# A helical minibinder against a YcfA-like protein

The site on this YcfA-like protein posed a problem of mixed chemistry. Proline, isoleucine, leucine and tyrosine side chains lay among serines, a histidine and several arginines and lysines. Any partner covering such a surface displaces water from nonpolar and polar groups alike, and the two respond very differently to burial.

The target sequence was: MRSLPVSKKIPPMSSQKFVKLLNRGDARFVRQSGTSHAIFKREKDGTIYRAPVIMARNELSPKYMKLVLRQLGFTDAEIEALV

The starting design, a minibinder of 68 residues that met the target with two helices, was: QEEEEATEDSFSRRERRRIIAEFNRLLRMELYYRDIVAKSGGGVAAGARMMIASLMSQIQEIIGAANQ

Structure prediction before any mutation:
Amino acid sequence: MRSLPVSKKIPPMSSQKFVKLLNRGDARFVRQSGTSHAIFKREKDGTIYRAPVIMARNELSPKYMKLVLRQLGFTDAEIEALV
Amino acid sequence: QEEEEATEDSFSRRERRRIIAEFNRLLRMELYYRDIVAKSGGGVAAGARMMIASLMSQIQEIIGAANQ
Repeated sequence: MRSLPVSKKIPPMSSQKFVKLLNRGDARFVRQSGTSHAIFKREKDGTIYRAPVIMARNELSPKYMKLVLRQLGFTDAEIEALV
Repeated sequence: QEEEEATEDSFSRRERRRIIAEFNRLLRMELYYRDIVAKSGGGVAAGARMMIASLMSQIQEIIGAANQ
């Protein structure tokens, strides 16, 4: 059996809580893109990143949130610092 | 063991990268058609709005699957 230190995982959270986390990482709301998602933008080191974020959901999955964070250019270190 | 956790996830590193590229393409196309809507009227703008709706639906489908 391999006993590893548990990697820091993004806990499940609501869309509203996730948006606050995104804002702390300098990802900003751009526009509502449909009935269920909005486009967020993050500029870092001259690169602009965009991702669709599910809005008004009571619980987002960690997998989906990690996908969004990676699409917005967050590194694993940055993710760990925000959670 | 860390590689095992990554491969047990429904998203591998390679698959995540592929999905991100697909999102970037869809979002770029959406921006293109939104520019057309802003600059055009009539049937041209209506056609562009239909394309935007299709792109938003595709994005919603992909993010819904990712949020499982």

Every statement about binding here comes from a predicted score for the interface, and the structures too were computed, not measured. Each variant was made from the best design so far and compared with it.

## The nonpolar center and the target helix

The first variant had leucine in place of Ile63, on the binder's second helix, where the isoleucine nestled among target His37, Pro52, Ile54 and Tyr64. Predicted affinity was far lower, and Ile63 stayed. The variant could not be placed reliably on the target, so there were no new contacts to read. Since the two side chains differ only in their branching, this spot was probably sensitive to shape.

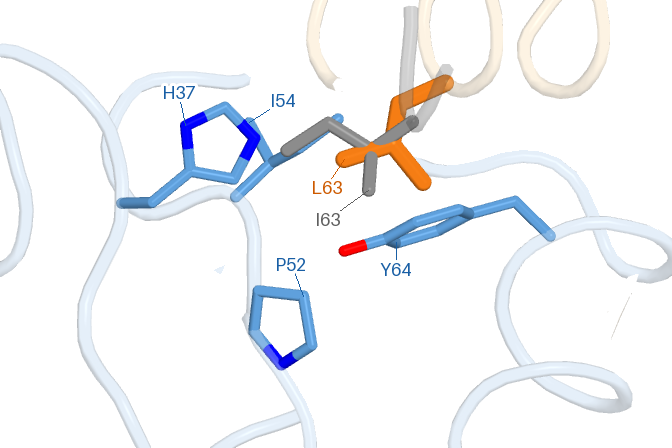
Leucine in place of binder Ile63 beside target His37, Pro52, Ile54 and Tyr64, with the old side chain gray, the new one orange and target residues blue. In every panel, a dashed line is a polar contact in that particular model; the description keeps to bonds found in a majority of the models.

On the first helix, glutamine went in place of Arg13, which had no consistent contact with the target. The result was a large predicted loss, and the arginine was retained. No trustworthy bound arrangement emerged, and the contacts did not explain why this position mattered.

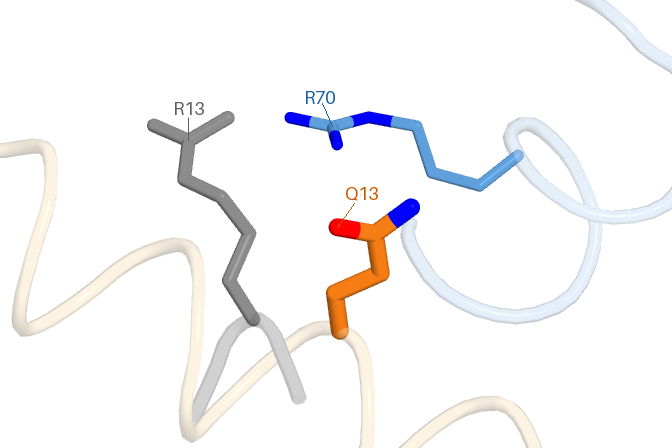
Glutamine in place of binder Arg13, shown with target Arg70.

Phenylalanine was then put in place of Ile20, a first-helix residue resting against Leu67, Arg70 and Gln71 of the target helix. This variant scored about level with the starting design and was set aside. The ring met the same partners, while binder Phe23 gained contact with target Arg50 and Ala51 and binder Leu31 lost touch with Arg50. There appeared to be room for a larger group, but little reward for it.

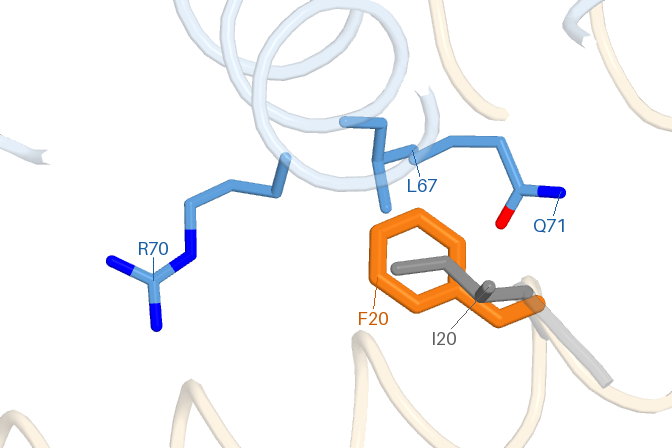
Phenylalanine in place of binder Ile20, with target Leu67, Arg70 and Gln71.

One turn away, aspartate was tried in place of Arg16, which leaned on target Leu67 with its charge near the similarly charged Lys66 and Arg70. The modelled interaction got weaker, so Arg16 remained. Reversing the charge might have relieved repulsion, yet the model found no dependable placement. Perhaps the long aliphatic stem of arginine covered Leu67 in a way that a short carboxylate could not.

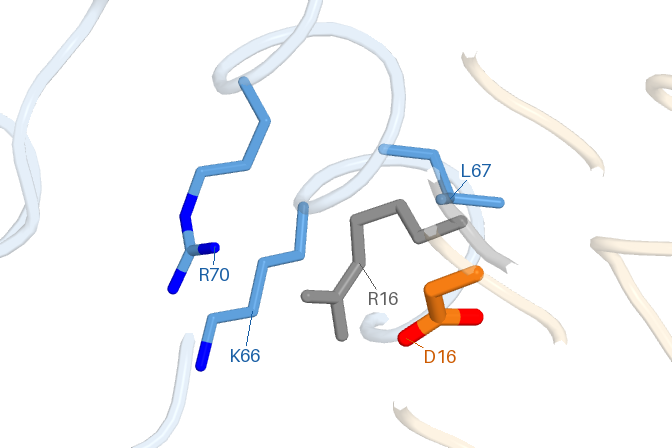
Aspartate in place of binder Arg16, with target Lys66, Leu67 and Arg70.

## The face of the target strands

The next variant combined leucine in place of Glu30 with aspartate in place of Leu31, both on the first helix. Glu30 had formed a salt bridge to target Arg31 and a hydrogen bond to target Ser33, while Leu31 lay against target Arg50. The pair scored far below the starting design and was dropped. No reliable complex was obtained. Removing the salt bridge was a plausible cause, although this variant alone could not separate the substitutions.

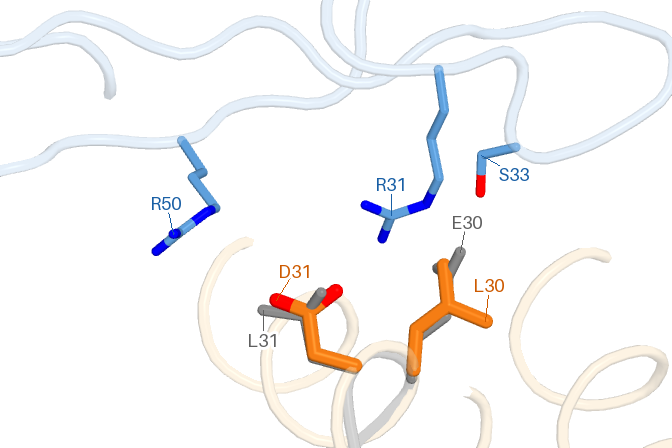
Leucine and aspartate in place of binder Glu30 and Leu31, superimposed on the earlier design's pose, with target Arg31, Ser33 and Arg50.

On the second helix, aspartate was placed at Met56, whose side chain lay across target Ser33 and Gly34. Predicted affinity was higher, and this became the best design so far. Asp56 sat against target His37; binder Gln60 gained packing against target Ser36, and binder Asn67 lost the hydrogen bond from its backbone to target Ser61. A polar side chain probably suited this polar stretch better than methionine had.

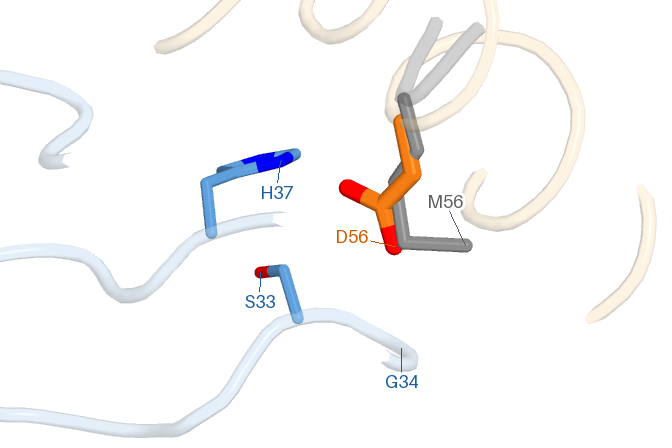
Aspartate in place of binder Met56, with target Ser33, Gly34 and His37.

With Asp56 present, aspartate in place of Leu31 was tested alone, again changing the residue that lay against target Arg50. The modelled interaction got stronger, and Asp31 was carried forward. It formed a salt bridge with Arg50, although binder Asn67 lost contact with target Ile54 and Leu60. Pairing the arginine's charge was apparently worth more than covering it with leucine. This also cast suspicion on Leu30 in the earlier double substitution, though the background had since changed.

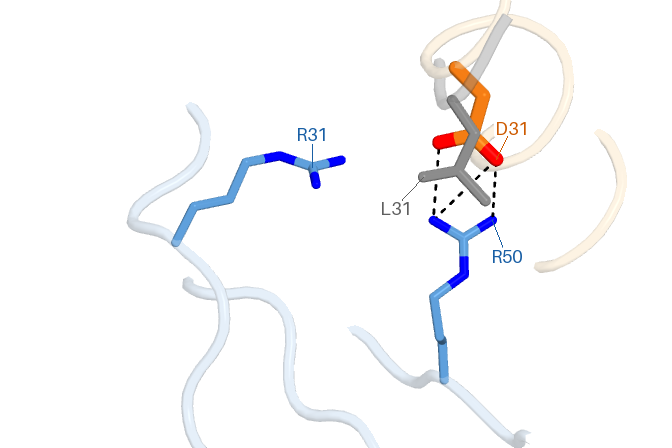
Aspartate in place of binder Leu31, with target Arg31 and Arg50.

## The loop around target Ser61 and the interface edges

Methionine in place of Asp31 came together with arginine in place of Asn67. Asp31 held the bridge to target Arg50, and Asn67, at the end of the second helix, hydrogen-bonded to the backbone and side chain of target Ser61 and touched target Tyr64. A large predicted loss followed, and neither substitution was kept. The binder's position became uncertain. Methionine could not preserve the salt bridge, and arginine brought bulk and positive charge toward an already basic target, so either could have been responsible.

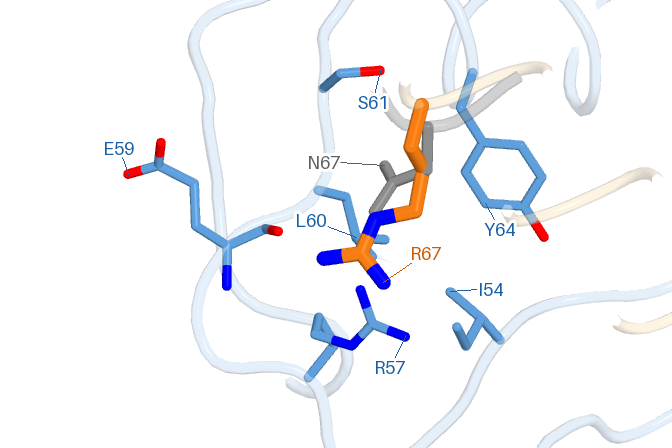
Arginine in place of binder Asn67, superimposed on the earlier design's pose, with target Ile54, Arg57, Glu59, Leu60, Ser61 and Tyr64.

Serine in place of Gln60 shortened a second-helix side chain that rested on target Ser36. Predicted affinity was essentially unchanged, and Gln60 stayed. Ser60 made a hydrogen bond to Ser36, suggesting that either a short or a long polar residue could serve there.

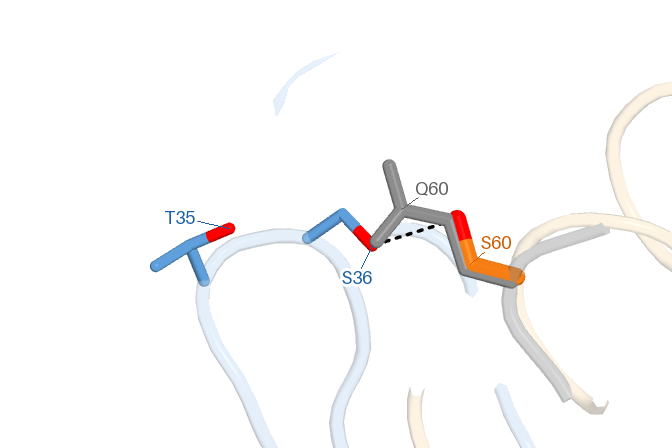
Serine in place of binder Gln60, with target Thr35 and Ser36.

Tyrosines were next put in place of both Asn67 and Gln68. The asparagine had its hydrogen bonds to target Ser61 and its contact with target Tyr64, whereas the terminal glutamine only grazed Ser61. The variant scored below the best design so far and went no further. Tyr67 lay against target Ile54, Ser61 and Tyr64 without those hydrogen bonds, Tyr68 found no lasting partner, and binder Phe11 reached target Leu67. The lost hydrogen bonds were a likely cost, though an effect of Tyr68 could not be excluded.

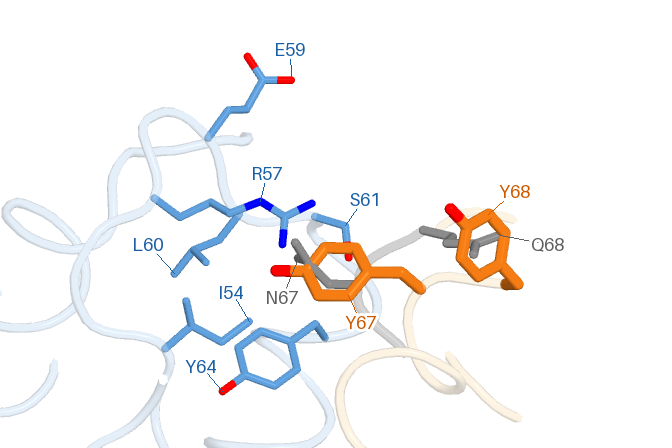
Tyrosines in place of binder Asn67 and Gln68, with target Ile54, Arg57, Glu59, Leu60, Ser61 and Tyr64.

Another pair put methionine in place of Arg16 and histidine in place of Asp56. In the best design so far, Arg16 touched target Leu67 and the like-charged Arg70, while Asp56 lay on target Ser33 and Gly34, hydrogen-bonding to the serine and the glycine backbone. The modelled interaction held about steady, and the pair was not adopted. Met16 contacted target Lys66 and Leu67, and His56 rested on Ser33 without the hydrogen bonds. Binder Asn67 regained target Ile54 and Leu60 but lost its bond to the Ser61 side chain. Both substitutions may have been tolerated, or their effects may have cancelled.

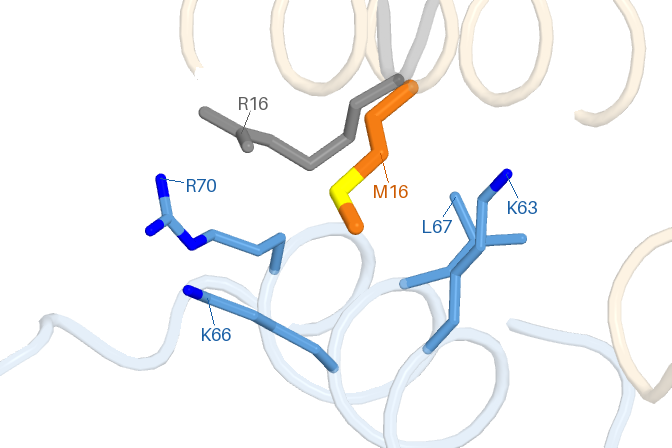
Methionine in place of binder Arg16, with target Lys63, Lys66, Leu67 and Arg70.

Glutamine in place of Asn67 added a methylene to the amide side chain that engaged target Ser61 and Tyr64. There was no clear predicted gain or loss, so asparagine remained. Gln67 kept those partners, reached target Ile54 and Leu60, and added hydrogen bonding that included the backbone of target Glu59. Binder Ala66 also met Tyr64. An amide able to bond with Ser61 seemed sufficient, with the extra contacts adding no evident benefit.

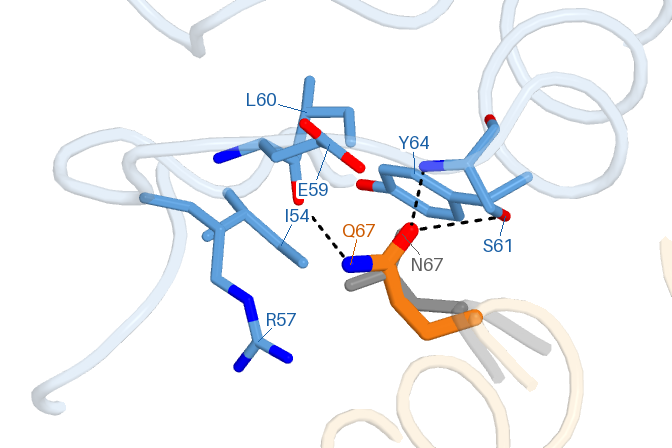
Glutamine in place of binder Asn67, with target Ile54, Arg57, Glu59, Leu60, Ser61 and Tyr64.

## Along the two binder helices

One variant changed both helices, with isoleucine in place of Phe23 and glutamate in place of Gly64. Phe23 had sat against target Pro52, Leu67 and Gln71, and Gly64 had no regular partner. It scored above the best design so far, and both substitutions were carried forward. Ile23 kept Pro52 and Gln71 but gave up Leu67, and Glu64 formed a salt bridge with target Arg57. Binder Asn67 recovered target Ile54 and Leu60, while binder Asp56 lost its hydrogen bond to target Ser33. The new charge pair was an attractive explanation, and glutamate also favors a helix more than glycine does, but neither substitution was tested alone.

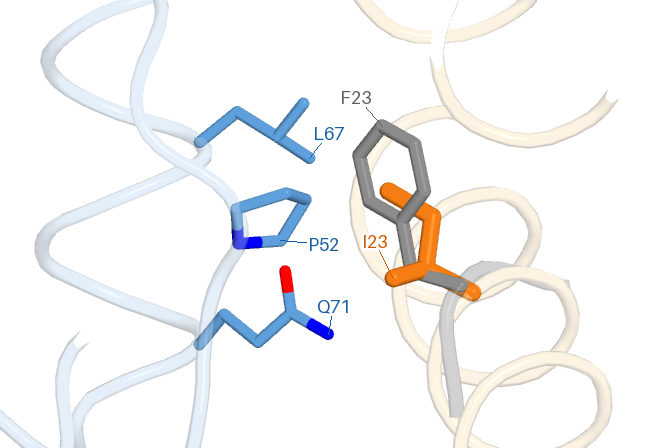
Isoleucine in place of binder Phe23, with target Pro52, Leu67 and Gln71.

Proline then went in place of Arg28, a first-helix residue that only brushed target Arg50. Predicted affinity stayed about where it was, and the proline was not kept. Pro28 was just as marginal to the interface, while binder Asp31 gained a salt bridge to target Arg31 and binder Gln60 a hydrogen bond to target His37. Proline usually disrupts a helix, so these contacts may have offset some strain, or the prediction may have been insensitive to it.

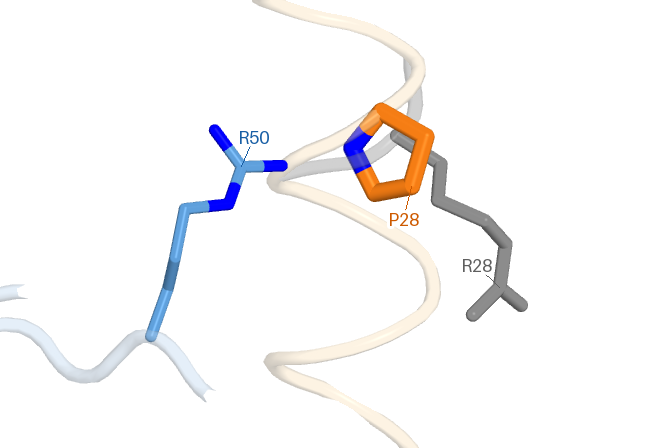
Proline in place of binder Arg28, with target Arg50.

Near the binder's amino terminus, tyrosine was tried in place of Glu2, which made no persistent target contact. The two designs scored about alike, and Glu2 stayed. Tyr2 also remained unengaged, which probably accounted for the result. Elsewhere, binder Phe11 met target Lys63 and Leu67, binder Arg16 drew away from target Lys66, and binder Gln60 lost its packing against target Ser36.

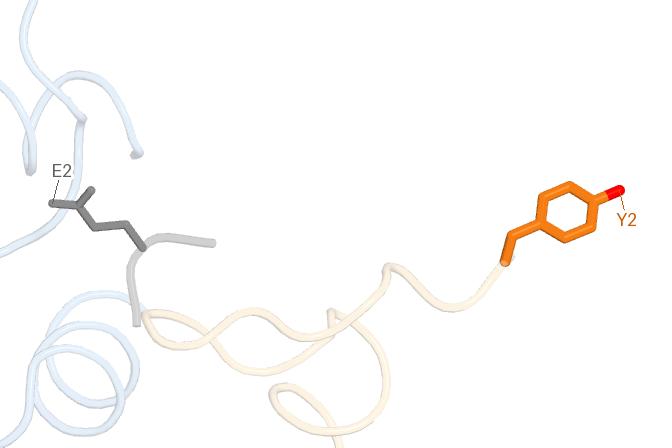
Tyrosine in place of binder Glu2, with the old binder superimposed on the new pose and no target residue near enough to draw.

In the second helix, glutamate in place of Asp56 was combined with proline in place of Ile59. Asp56 had touched target Ser33, and Ile59 had fitted against target His37 and Pro52. The modelled interaction got much weaker, and both were discarded. Glu56 merely skimmed target Gln32, Ser33, Gly34 and His37, Pro59 hardly reached His37, and binder Gln60 no longer rested against target Ser36. Proline plausibly removed nonpolar contact and distorted the helix, though the longer acid may have contributed.

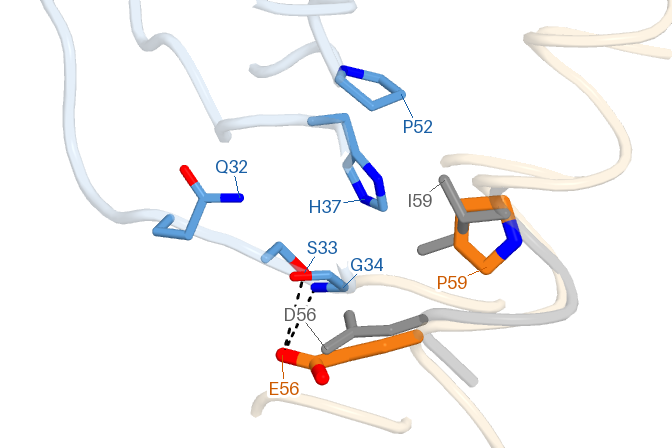
Glutamate and proline in place of binder Asp56 and Ile59, with target Gln32, Ser33, Gly34, His37 and Pro52.

Serine was also tried in place of Arg28, the first-helix residue at the fringe of target Arg50. It made no appreciable difference to predicted affinity, and arginine was retained. Ser28 had the same glancing contact. As with proline, the position seemed too peripheral for its side chain to matter much.

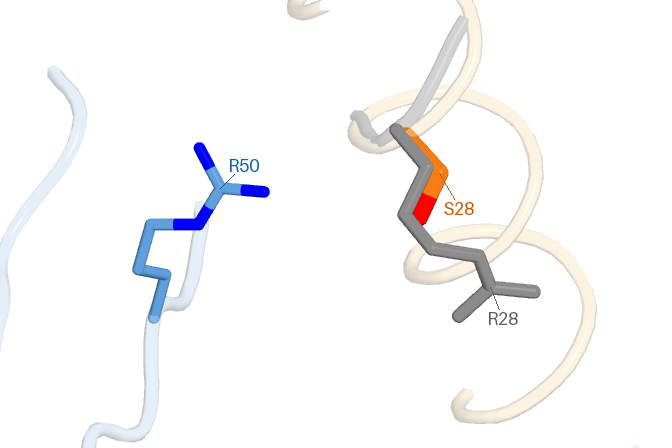
Serine in place of binder Arg28, with target Arg50.

## The interface as a whole

The best design overall was: QEEEEATEDSFSRRERRRIIAEINRLLRMEDYYRDIVAKSGGGVAAGARMMIASLDSQIQEIIEAANQ

It differed from the start by Ile23, Asp31, Asp56 and Glu64. Its predicted affinity was far higher, and its interface was modelled with confidence.

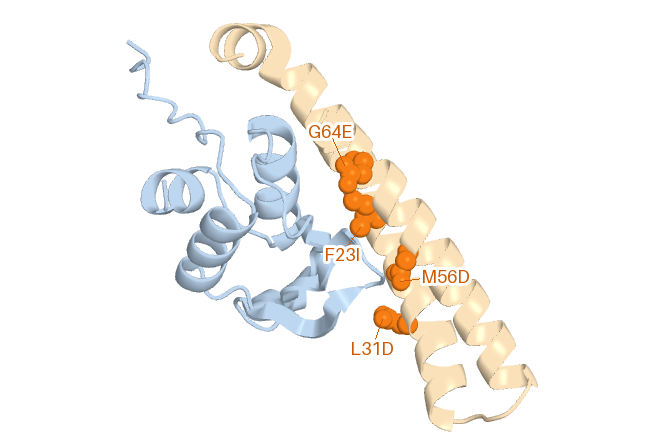
The whole final complex, with the target pale blue, the binder pale orange and the side chains that differ from the start as orange spheres.

The predictions favored a closely fitted nonpolar center. Binder Ile59 and Ile63 covered target His37 and Pro52, with Ile63 extending to Ile54 and Tyr64. On the first helix, Ile19 and Ile20 covered target Leu67, Ile23 met Pro52 and Gln71, and Leu27 lay along Arg50. Binder position 20 accepted an aromatic ring, whereas position 63 preferred isoleucine even to leucine.

Around that center, the predictions favored acids facing the target's arginines: binder Glu30 with Arg31, Asp31 with Arg50, and Glu64 with Arg57, although only Asp31 was isolated as a gain. They also favored polar residues opposite the target's serines, namely aspartate over methionine at binder position 56, glutamine or serine at 60, and an amide at 67 to bond with Ser61. Position 16 seemed to need a side chain long enough to cover target Leu67.

The single substitutions to avoid, by these predictions, were leucine at binder position 63, aspartate at 16 and, for reasons unexplained, glutamine at 13. The paired substitutions argued, less directly, against trading the acids at 30 and 31 for nonpolar residues, putting arginine or tyrosine at 67, or introducing proline at 59, where the second helix lay against the target.